# Designing a minibinder against an alphaproteobacterial restriction system protein

A tryptophan, presenting its broad indole ring from a helix, is the most distinctive residue of this site. The target is a restriction system protein from Alphaproteobacteria, possibly a single domain of it, and the binder has 86 residues. All structures and effects described here are computed predictions, and none has been checked at the bench.

Target sequence: MAIRDVQTLMLPVLREAAADEVRIGDVVERLTNNFHLTSEERSHLLPSGRQTTFANRVHWAKSYLGKAGIVELTRRAHFRITARGREVLAQPPDRIDIKYLTRFPEF

Starting binder: QLSEQEGINIIEDMDPTEELQDYIDNAGKYDVSGLSEEDLQKLASLAKILQAGEESEEETEEKKKVRLFVYALLFQALIKLLKKNQ

Structure prediction before any mutation:
Amino acid sequence: MAIRDVQTLMLPVLREAAADEVRIGDVVERLTNNFHLTSEERSHLLPSGRQTTFANRVHWAKSYLGKAGIVELTRRAHFRITARGREVLAQPPDRIDIKYLTRFPEF
Amino acid sequence: QLSEQEGINIIEDMDPTEELQDYIDNAGKYDVSGLSEEDLQKLASLAKILQAGEESEEETEEKKKVRLFVYALLFQALIKLLKKNQ
């Protein structure tokens, strides 16, 4: 699994939000640990130097899910799964990618 | 012309913040249905210019608001392009 590929992270992000409201920063931390990122991967930065590449990819994965109505913002930096998101997890694809998201009218 | 992958790469290399998420959530109220691929190239070019300003740390609060607005519009417009090409 390519840890820099937003489209491979959407399903993991959705699973993190399935039980209860989550904060995006906590999702980044949990997925960093779950994927057993190397020291290099954990420390790799975007060109700006202000954010790790992995954190960036997790944030954008959440944004794609939000646009598709699969998660919803509850308060600043916090989100949870929607009814649509629960339907996705009931019959999950091998991965959630942009092609999969185009099935939803809000996307 | 801006390819699907180039557009995705441009957006995903931006530094998302909690503030950007608020702008993205509100971007749906702006009508981007009339934007051409040329307009998308212009938005992407503007986003790169604004990103360079952010990286130089010369960015005022007003420039940051414009940058986040442009990022949110580009995100919405790219999604519409991707859906059109399905």
């Amino acid at each position: 699994m390519a840890i820099r590929d937003v489209q491979t992270l959407m399903l993991p992000v959705l699973r993190e939000a399935a039980a209860d409201e989550v904060r995006i920063g906590d999702v980044v931390e949990r997925l960093t640990n779950n994927f057993h990122l190397t020291s290099e991967e954990r420390s790799h930065l975007l060109p700006s130097g202000r954010q790790t590449t992995f954190a960036n990819r997790v944030h954008w994965a959440k944004s794609y899910l939000g646009k598709a109505g699969i998660v919803e913002l509850t308060r600043r930096a916090h989100f949870r799964i929607t009814a649509r998101g629960r339907e996705v997890l009931a019959q999950p694809p091998d991965r959630i990618d942009i092609k999969y998201l185009t099935r939803f009218p809000e996307f | 012309q801006l390819s699907e992958q180039e557009g995705i790469n441009i957006i995903e290399d931006m530094d998302p913040t909690e503030e950007l998420q608020d702008y993205i959530d509100n971007a749906g109220k702006y009508d981007v249905s009339g934007l051409s691929e040329e307009d998308l190239q212009k938005l992407a070019s503007l986003a790169k210019i604004l990103q360079a300003g952010e990286e130089s740390e010369e960015e005022t609060e007003e420039k940051k608001k414009v940058r986040l607005f442009v990022y949110a519009l580009l995100f919405q417009a790219l999604i519409k392009l991707l859906k059109k090409n399905q």

That tryptophan is the target's Trp60, and binder residues Ile11, Met14, Pro16, Leu20, Ile24 and Phe75 gather around it. Each design edits the best binder so far, the template, and is compared with it.

## The fourth helix

The first design combines Phe75Ile, Ile79Thr and Lys83Leu. Phe75 rests against target Trp60, Tyr64 and Lys67, and Ile79 against target Phe107. Lys83 lies along the target's Thr102 and Phe107 and hydrogen-bonds to the backbone of Pro105 and Phe107. The combination is predicted to be deleterious. The variant cannot be placed reliably, so its contacts are unknown. Losing an aromatic ring, nonpolar surface or a hydrogen-bond donor could each be costly.

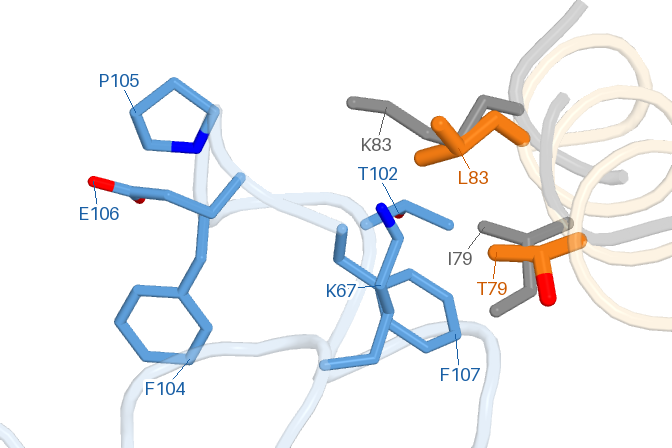
Lys83Leu and Ile79Thr, laid onto the earlier pose, with old side chains in gray, new ones in orange, and target residues including Lys67, Thr102, Pro105 and Phe107 in blue. Only one of the repeated predictions is pictured each time, with dashes for its possible hydrogen bonds; a bond that most other predictions lack is treated as absent in the text.

## The loop after the first helix and its surroundings

Asp13Ile replaces a residue at the end of the first helix that forms a salt bridge with target Arg57. The edit is predicted to be neutral and is not kept. Isoleucine finds no lasting partner, so the bridge seems dispensable, though new contacts elsewhere may compensate.

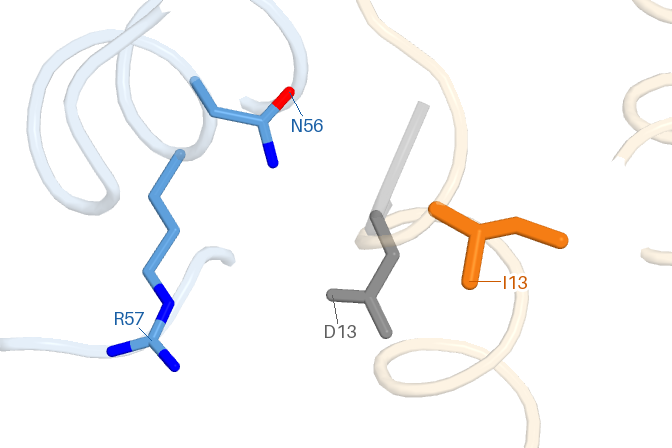
Asp13Ile near target Asn56 and Arg57.

Pro16Met changes a loop residue that sits against target His59 and Trp60. Computed binding goes up sharply, and this design becomes the template. Methionine keeps both contacts and adds a backbone hydrogen bond to target Asn56, while binder Asp13 and Glu55 now meet target Pro47. Proline has no amide hydrogen, so replacing it probably frees the backbone to bond while a flexible, nonpolar side chain still covers the rings.

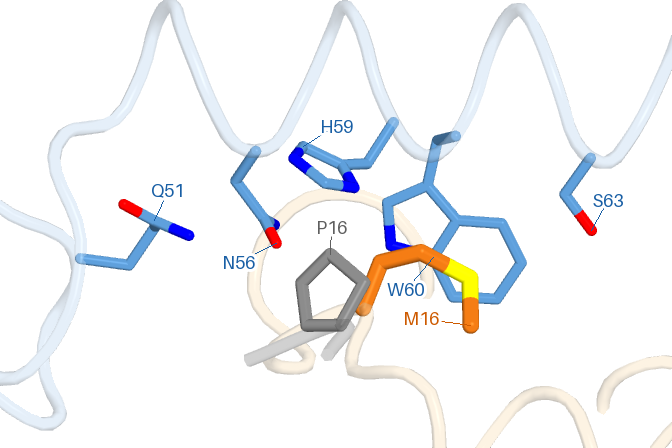
Pro16Met with target Gln51, Asn56, His59, Trp60 and Ser63.

Next door, Thr17Asn alters a residue with no stable target contact. Computed binding stays level, and the template stands. Asparagine finds no partner either, as might be expected of a swap between small polar residues.

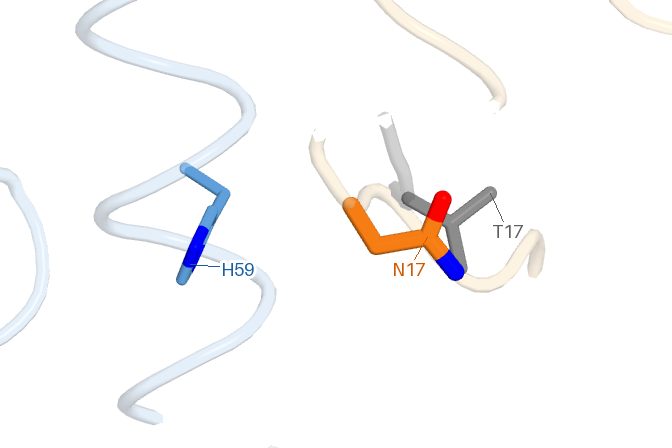
Thr17Asn near target His59.

On the third helix, Glu55Lys reverses the charge of a residue leaning on target Pro47. The predicted effect is neutral, so glutamate stays. Lysine touches the target's Pro47 and Ser48, suggesting that this contact is indifferent to charge.

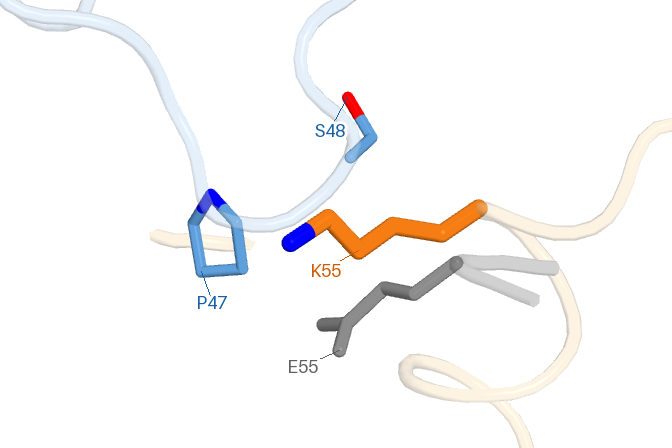
Glu55Lys beside target Pro47 and Ser48.

Ile8Leu, Met14Phe and Met16Gly come together. Ile8 touches target Ile98, Met14 covers target Trp60, and Met16 covers both His59 and Trp60. The set is expected to hurt and is dropped. Leu8 still reaches target Ile98, and the loop keeps its backbone hydrogen bonds, but binder positions 14, 16 and 24 all lose their packing on the indole. Backbone bonding alone is apparently not enough, although no single edit can be blamed.

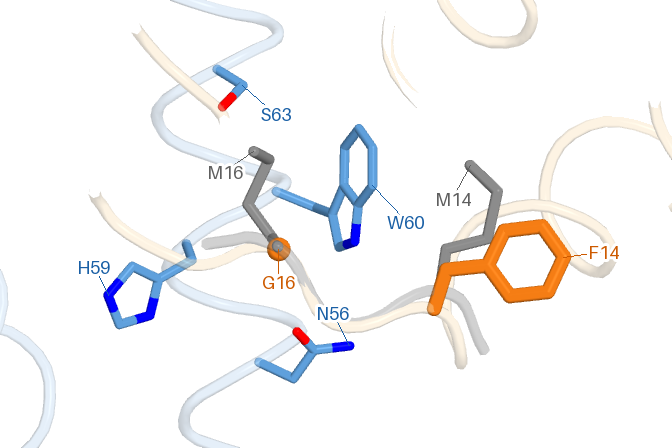
Met16Gly and Met14Phe with target Asn56, His59, Trp60 and Ser63.

Asp13Glu lengthens a side chain that now rests on target Pro47. Computed binding is essentially unchanged, and the edit is left behind. Glutamate makes the same contact, so the extra methylene seems to add nothing.

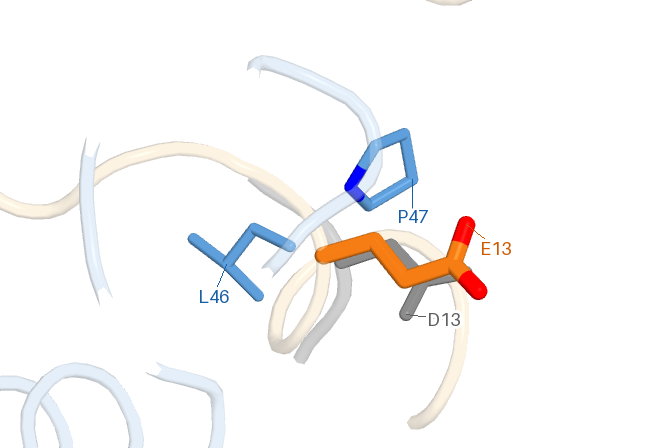
Asp13Glu beside target Leu46 and Pro47.

Asp15Pro replaces a loop residue that contacts target Leu46 and hydrogen-bonds to target Ser48. It is predicted to be neutral and is not adopted. Proline keeps only the Leu46 contact, while binder Glu12 trades its salt bridge to target Arg57 for hydrogen bonds to target Gln7 and Tyr64. Gains and losses may roughly cancel.

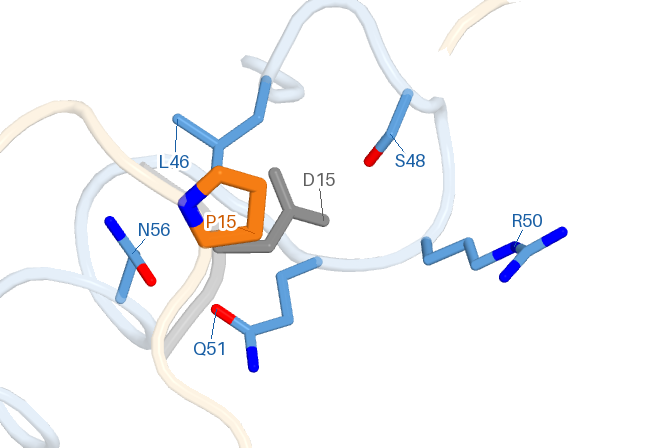
Asp15Pro with target Leu46, Ser48, Arg50, Gln51 and Asn56.

## Beside the indole ring

Ile11His edits a first-helix residue that engages target Trp60 through both packing and a backbone hydrogen bond. The prediction is deleterious, so isoleucine remains. Histidine preserves both interactions and even adds packing and a hydrogen bond with target Tyr64, so its contacts do not explain the loss. Burying a polar ring here may cost more than the new bond repays.

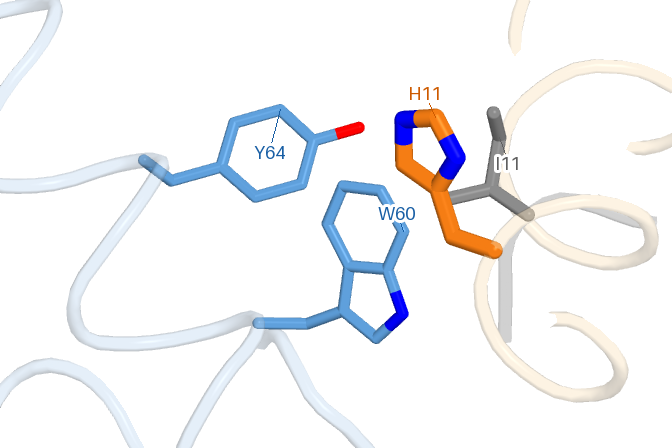
Ile11His with target Trp60 and Tyr64.

Met14Ile changes the loop residue that lies on target Trp60 and bonds through its backbone to the target's Asn56 and Trp60. This edit is predicted to be beneficial and enters the template. Isoleucine makes the same contacts, and binder Gln86 gains a distant hydrogen bond to target Thr102. Perhaps a compact, branched side chain fits the indole with less loss of freedom than methionine, but the contacts do not settle it.

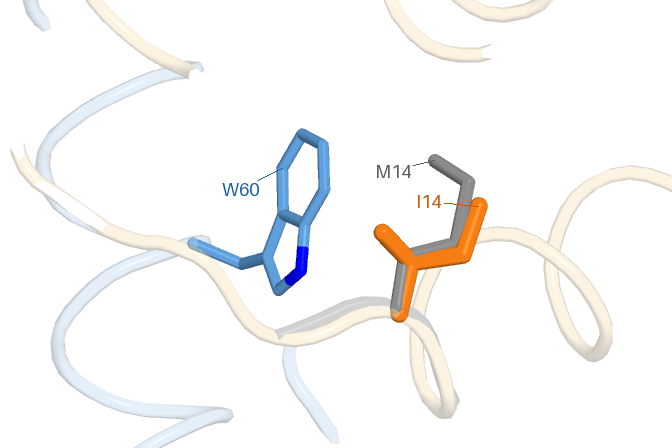
Met14Ile against target Trp60.

## The rim and the loop

On the second helix, Asp25Glu extends a residue that makes no consistent target contact. Computed binding holds steady, and the template is unchanged. Glutamate reaches target Leu73, but binder Phe75 loses touch with target Lys67. An acidic side chain brushing a leucine probably offers little.

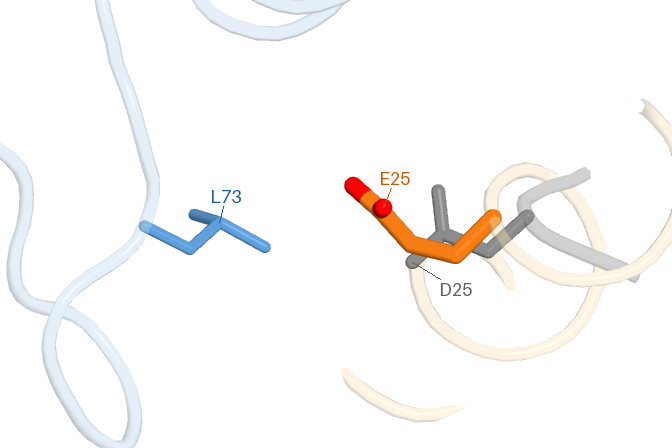
Asp25Glu near target Leu73.

The next design joins Asp15Pro and Asp25Glu with Gln51Ala on the third helix. Of the old residues, only Asp15 engages the target, at Leu46 and Ser48. Computed binding goes down, and the edits are discarded. Pro15 again lacks the Ser48 bond, Glu25 only grazes target Leu73, Ala51 finds no partner, and binder Glu54 stops packing against target Arg50. The first two edits were each neutral alone, so the cost may lie in the alanine or in the combination.

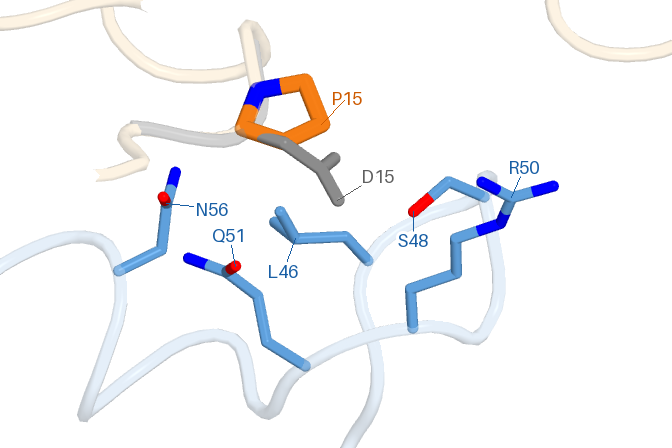
Asp15Pro with target Leu46, Ser48, Arg50, Gln51 and Asn56.

Ile8Phe, Asp13Val and Ile14Lys replace residues touching the target's Ile98, Pro47 and Trp60, respectively. Together they are expected to hurt badly and are not retained. Phe8 adds a contact with target Tyr64, and Val13 hardly reaches Pro47. Lys14 keeps its backbone bonds but leaves the indole, and binder Ile11 loses its hydrogen bond to Trp60. A charge in this nonpolar cluster is a plausible cause, though it is not tested alone.

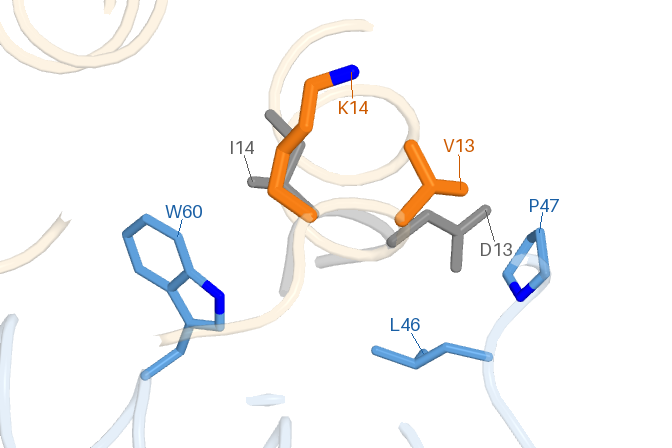
Ile14Lys and Asp13Val with target Leu46, Pro47 and Trp60.

Another design combines Asp13Asn, Thr17Asn and Glu54Leu. Asp13 touches target Pro47, Thr17 has no regular partner, and Glu54 both lies against target Arg50 and forms a salt bridge with it. The combination is expected to help and becomes the template. Asn13 and Asn17 only skim target Asn56 and His59, respectively, while Leu54 settles against target Ser48 and Arg50, and the backbone of binder Met16 bonds to target Gln51. Nonpolar packing may serve better than an exposed salt bridge, or shedding negative charge may matter; the credit belongs to the set.

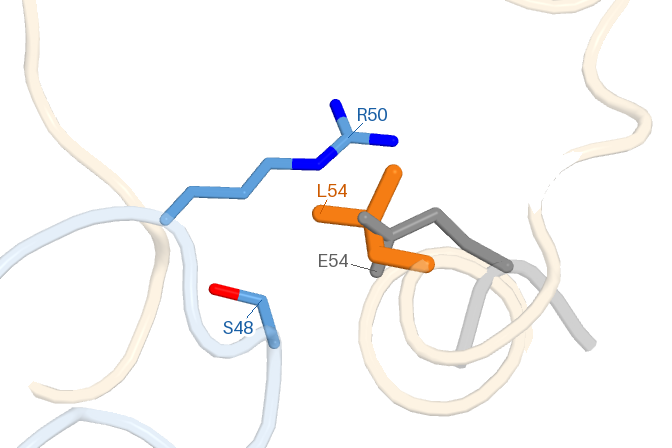
Glu54Leu against target Ser48 and Arg50.

## Along the fourth helix

Ile8Leu and Asn17Thr are joined by Ile79Trp. Ile8 contacts target Ile98, Asn17 lightly touches target His59, and Ile79 meets target Phe107. The design is predicted to be strongly deleterious, and the template stays. Trp79 reaches the target's Lys67 as well as Phe107, but Leu8 makes only glancing contacts, Thr17 has no steady one, and binder Leu54 slips off target Ser48. The bulky ring may shift the binder, or the loosening at position 8 may be responsible.

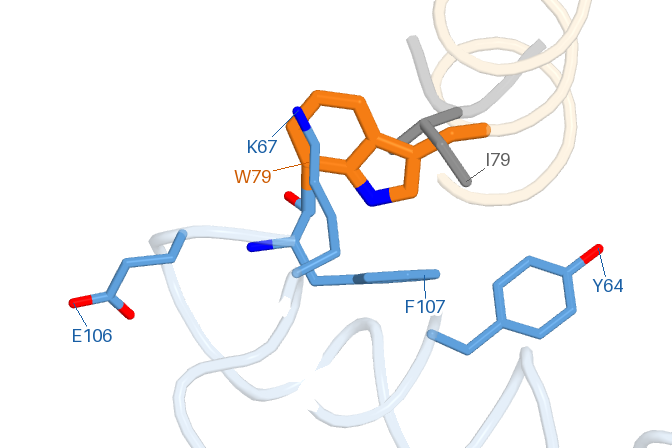
Ile79Trp among target Tyr64, Lys67, Glu106 and Phe107.

Arg67Glu reverses a positive charge lying close to target Arg50. Computed binding falls, so arginine is retained. Glu67 forms no persistent target contact; binder Glu59 pairs with Arg50 instead, and Leu54 again loses target Ser48. Removing an apparent repulsion may have disturbed the neighbouring packing.

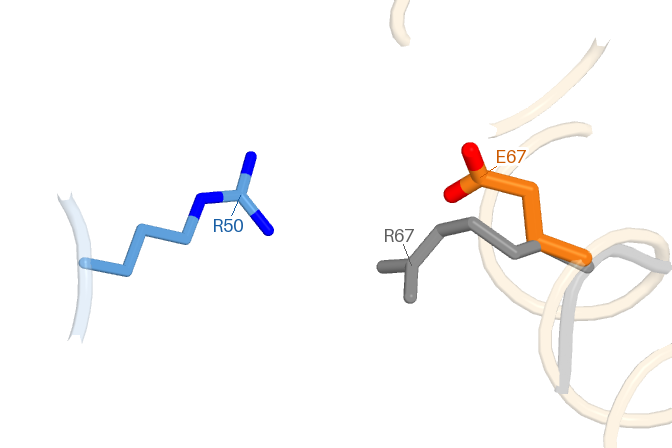
Arg67Glu near target Arg50.

Leu82Ala trims a side chain that only brushes target Ile98. The effect is predicted to be neutral, and the edit is not carried forward. Alanine makes faint contact with the target's Ile98 and Thr102, so the leucine probably contributes little.

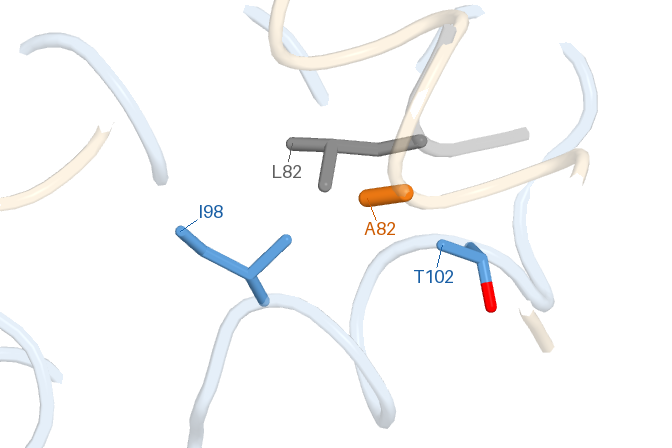
Leu82Ala near target Ile98 and Thr102.

## The whole interface

The best design carries Asp13Asn, Met14Ile, Pro16Met, Thr17Asn and Glu54Leu. Its computed binding is far better than that of the starting binder, and its interface is predicted with confidence.

Final binder: QLSEQEGINIIENIDMNEELQDYIDNAGKYDVSGLSEEDLQKLASLAKILQAGLESEEETEEKKKVRLFVYALLFQALIKLLKKNQ

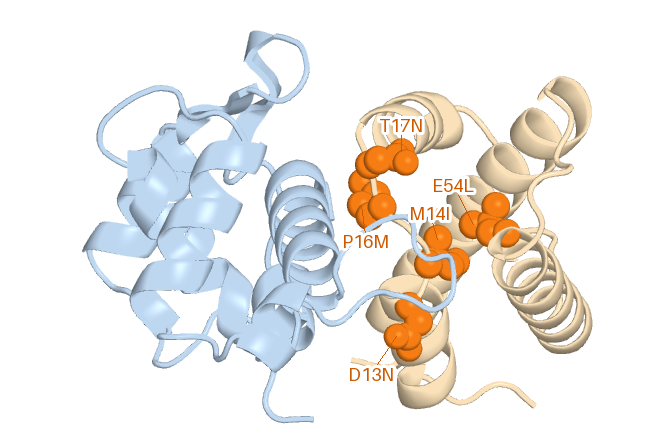
The final complex, with the target in pale blue, the binder in pale orange and side chains that differ from the start as orange spheres.

The predictions favor a nonpolar collar around target Trp60: isoleucine at binder positions 11 and 14 and methionine at 16, supported by Leu20, Ile24 and Phe75. The loop backbone should be free to hydrogen-bond to target Asn56, which argues against proline at 16. At the edges, the favored design sets Leu54 against target Ser48 and Arg50, Ile8 against target Ile98, and Ile79 and Lys83 against target Phe107, though none of these is tested in isolation. Binder positions 13, 17, 25, 55 and 82 appear tolerant.

The predictions disfavor histidine at 11, glutamate at 67, and combinations that pull side chains off the indole or replace Ile79. An extra contact or a better-looking charge pairing does not by itself raise computed binding; close nonpolar cover of the tryptophan, held by backbone hydrogen bonds, is the more consistent guide.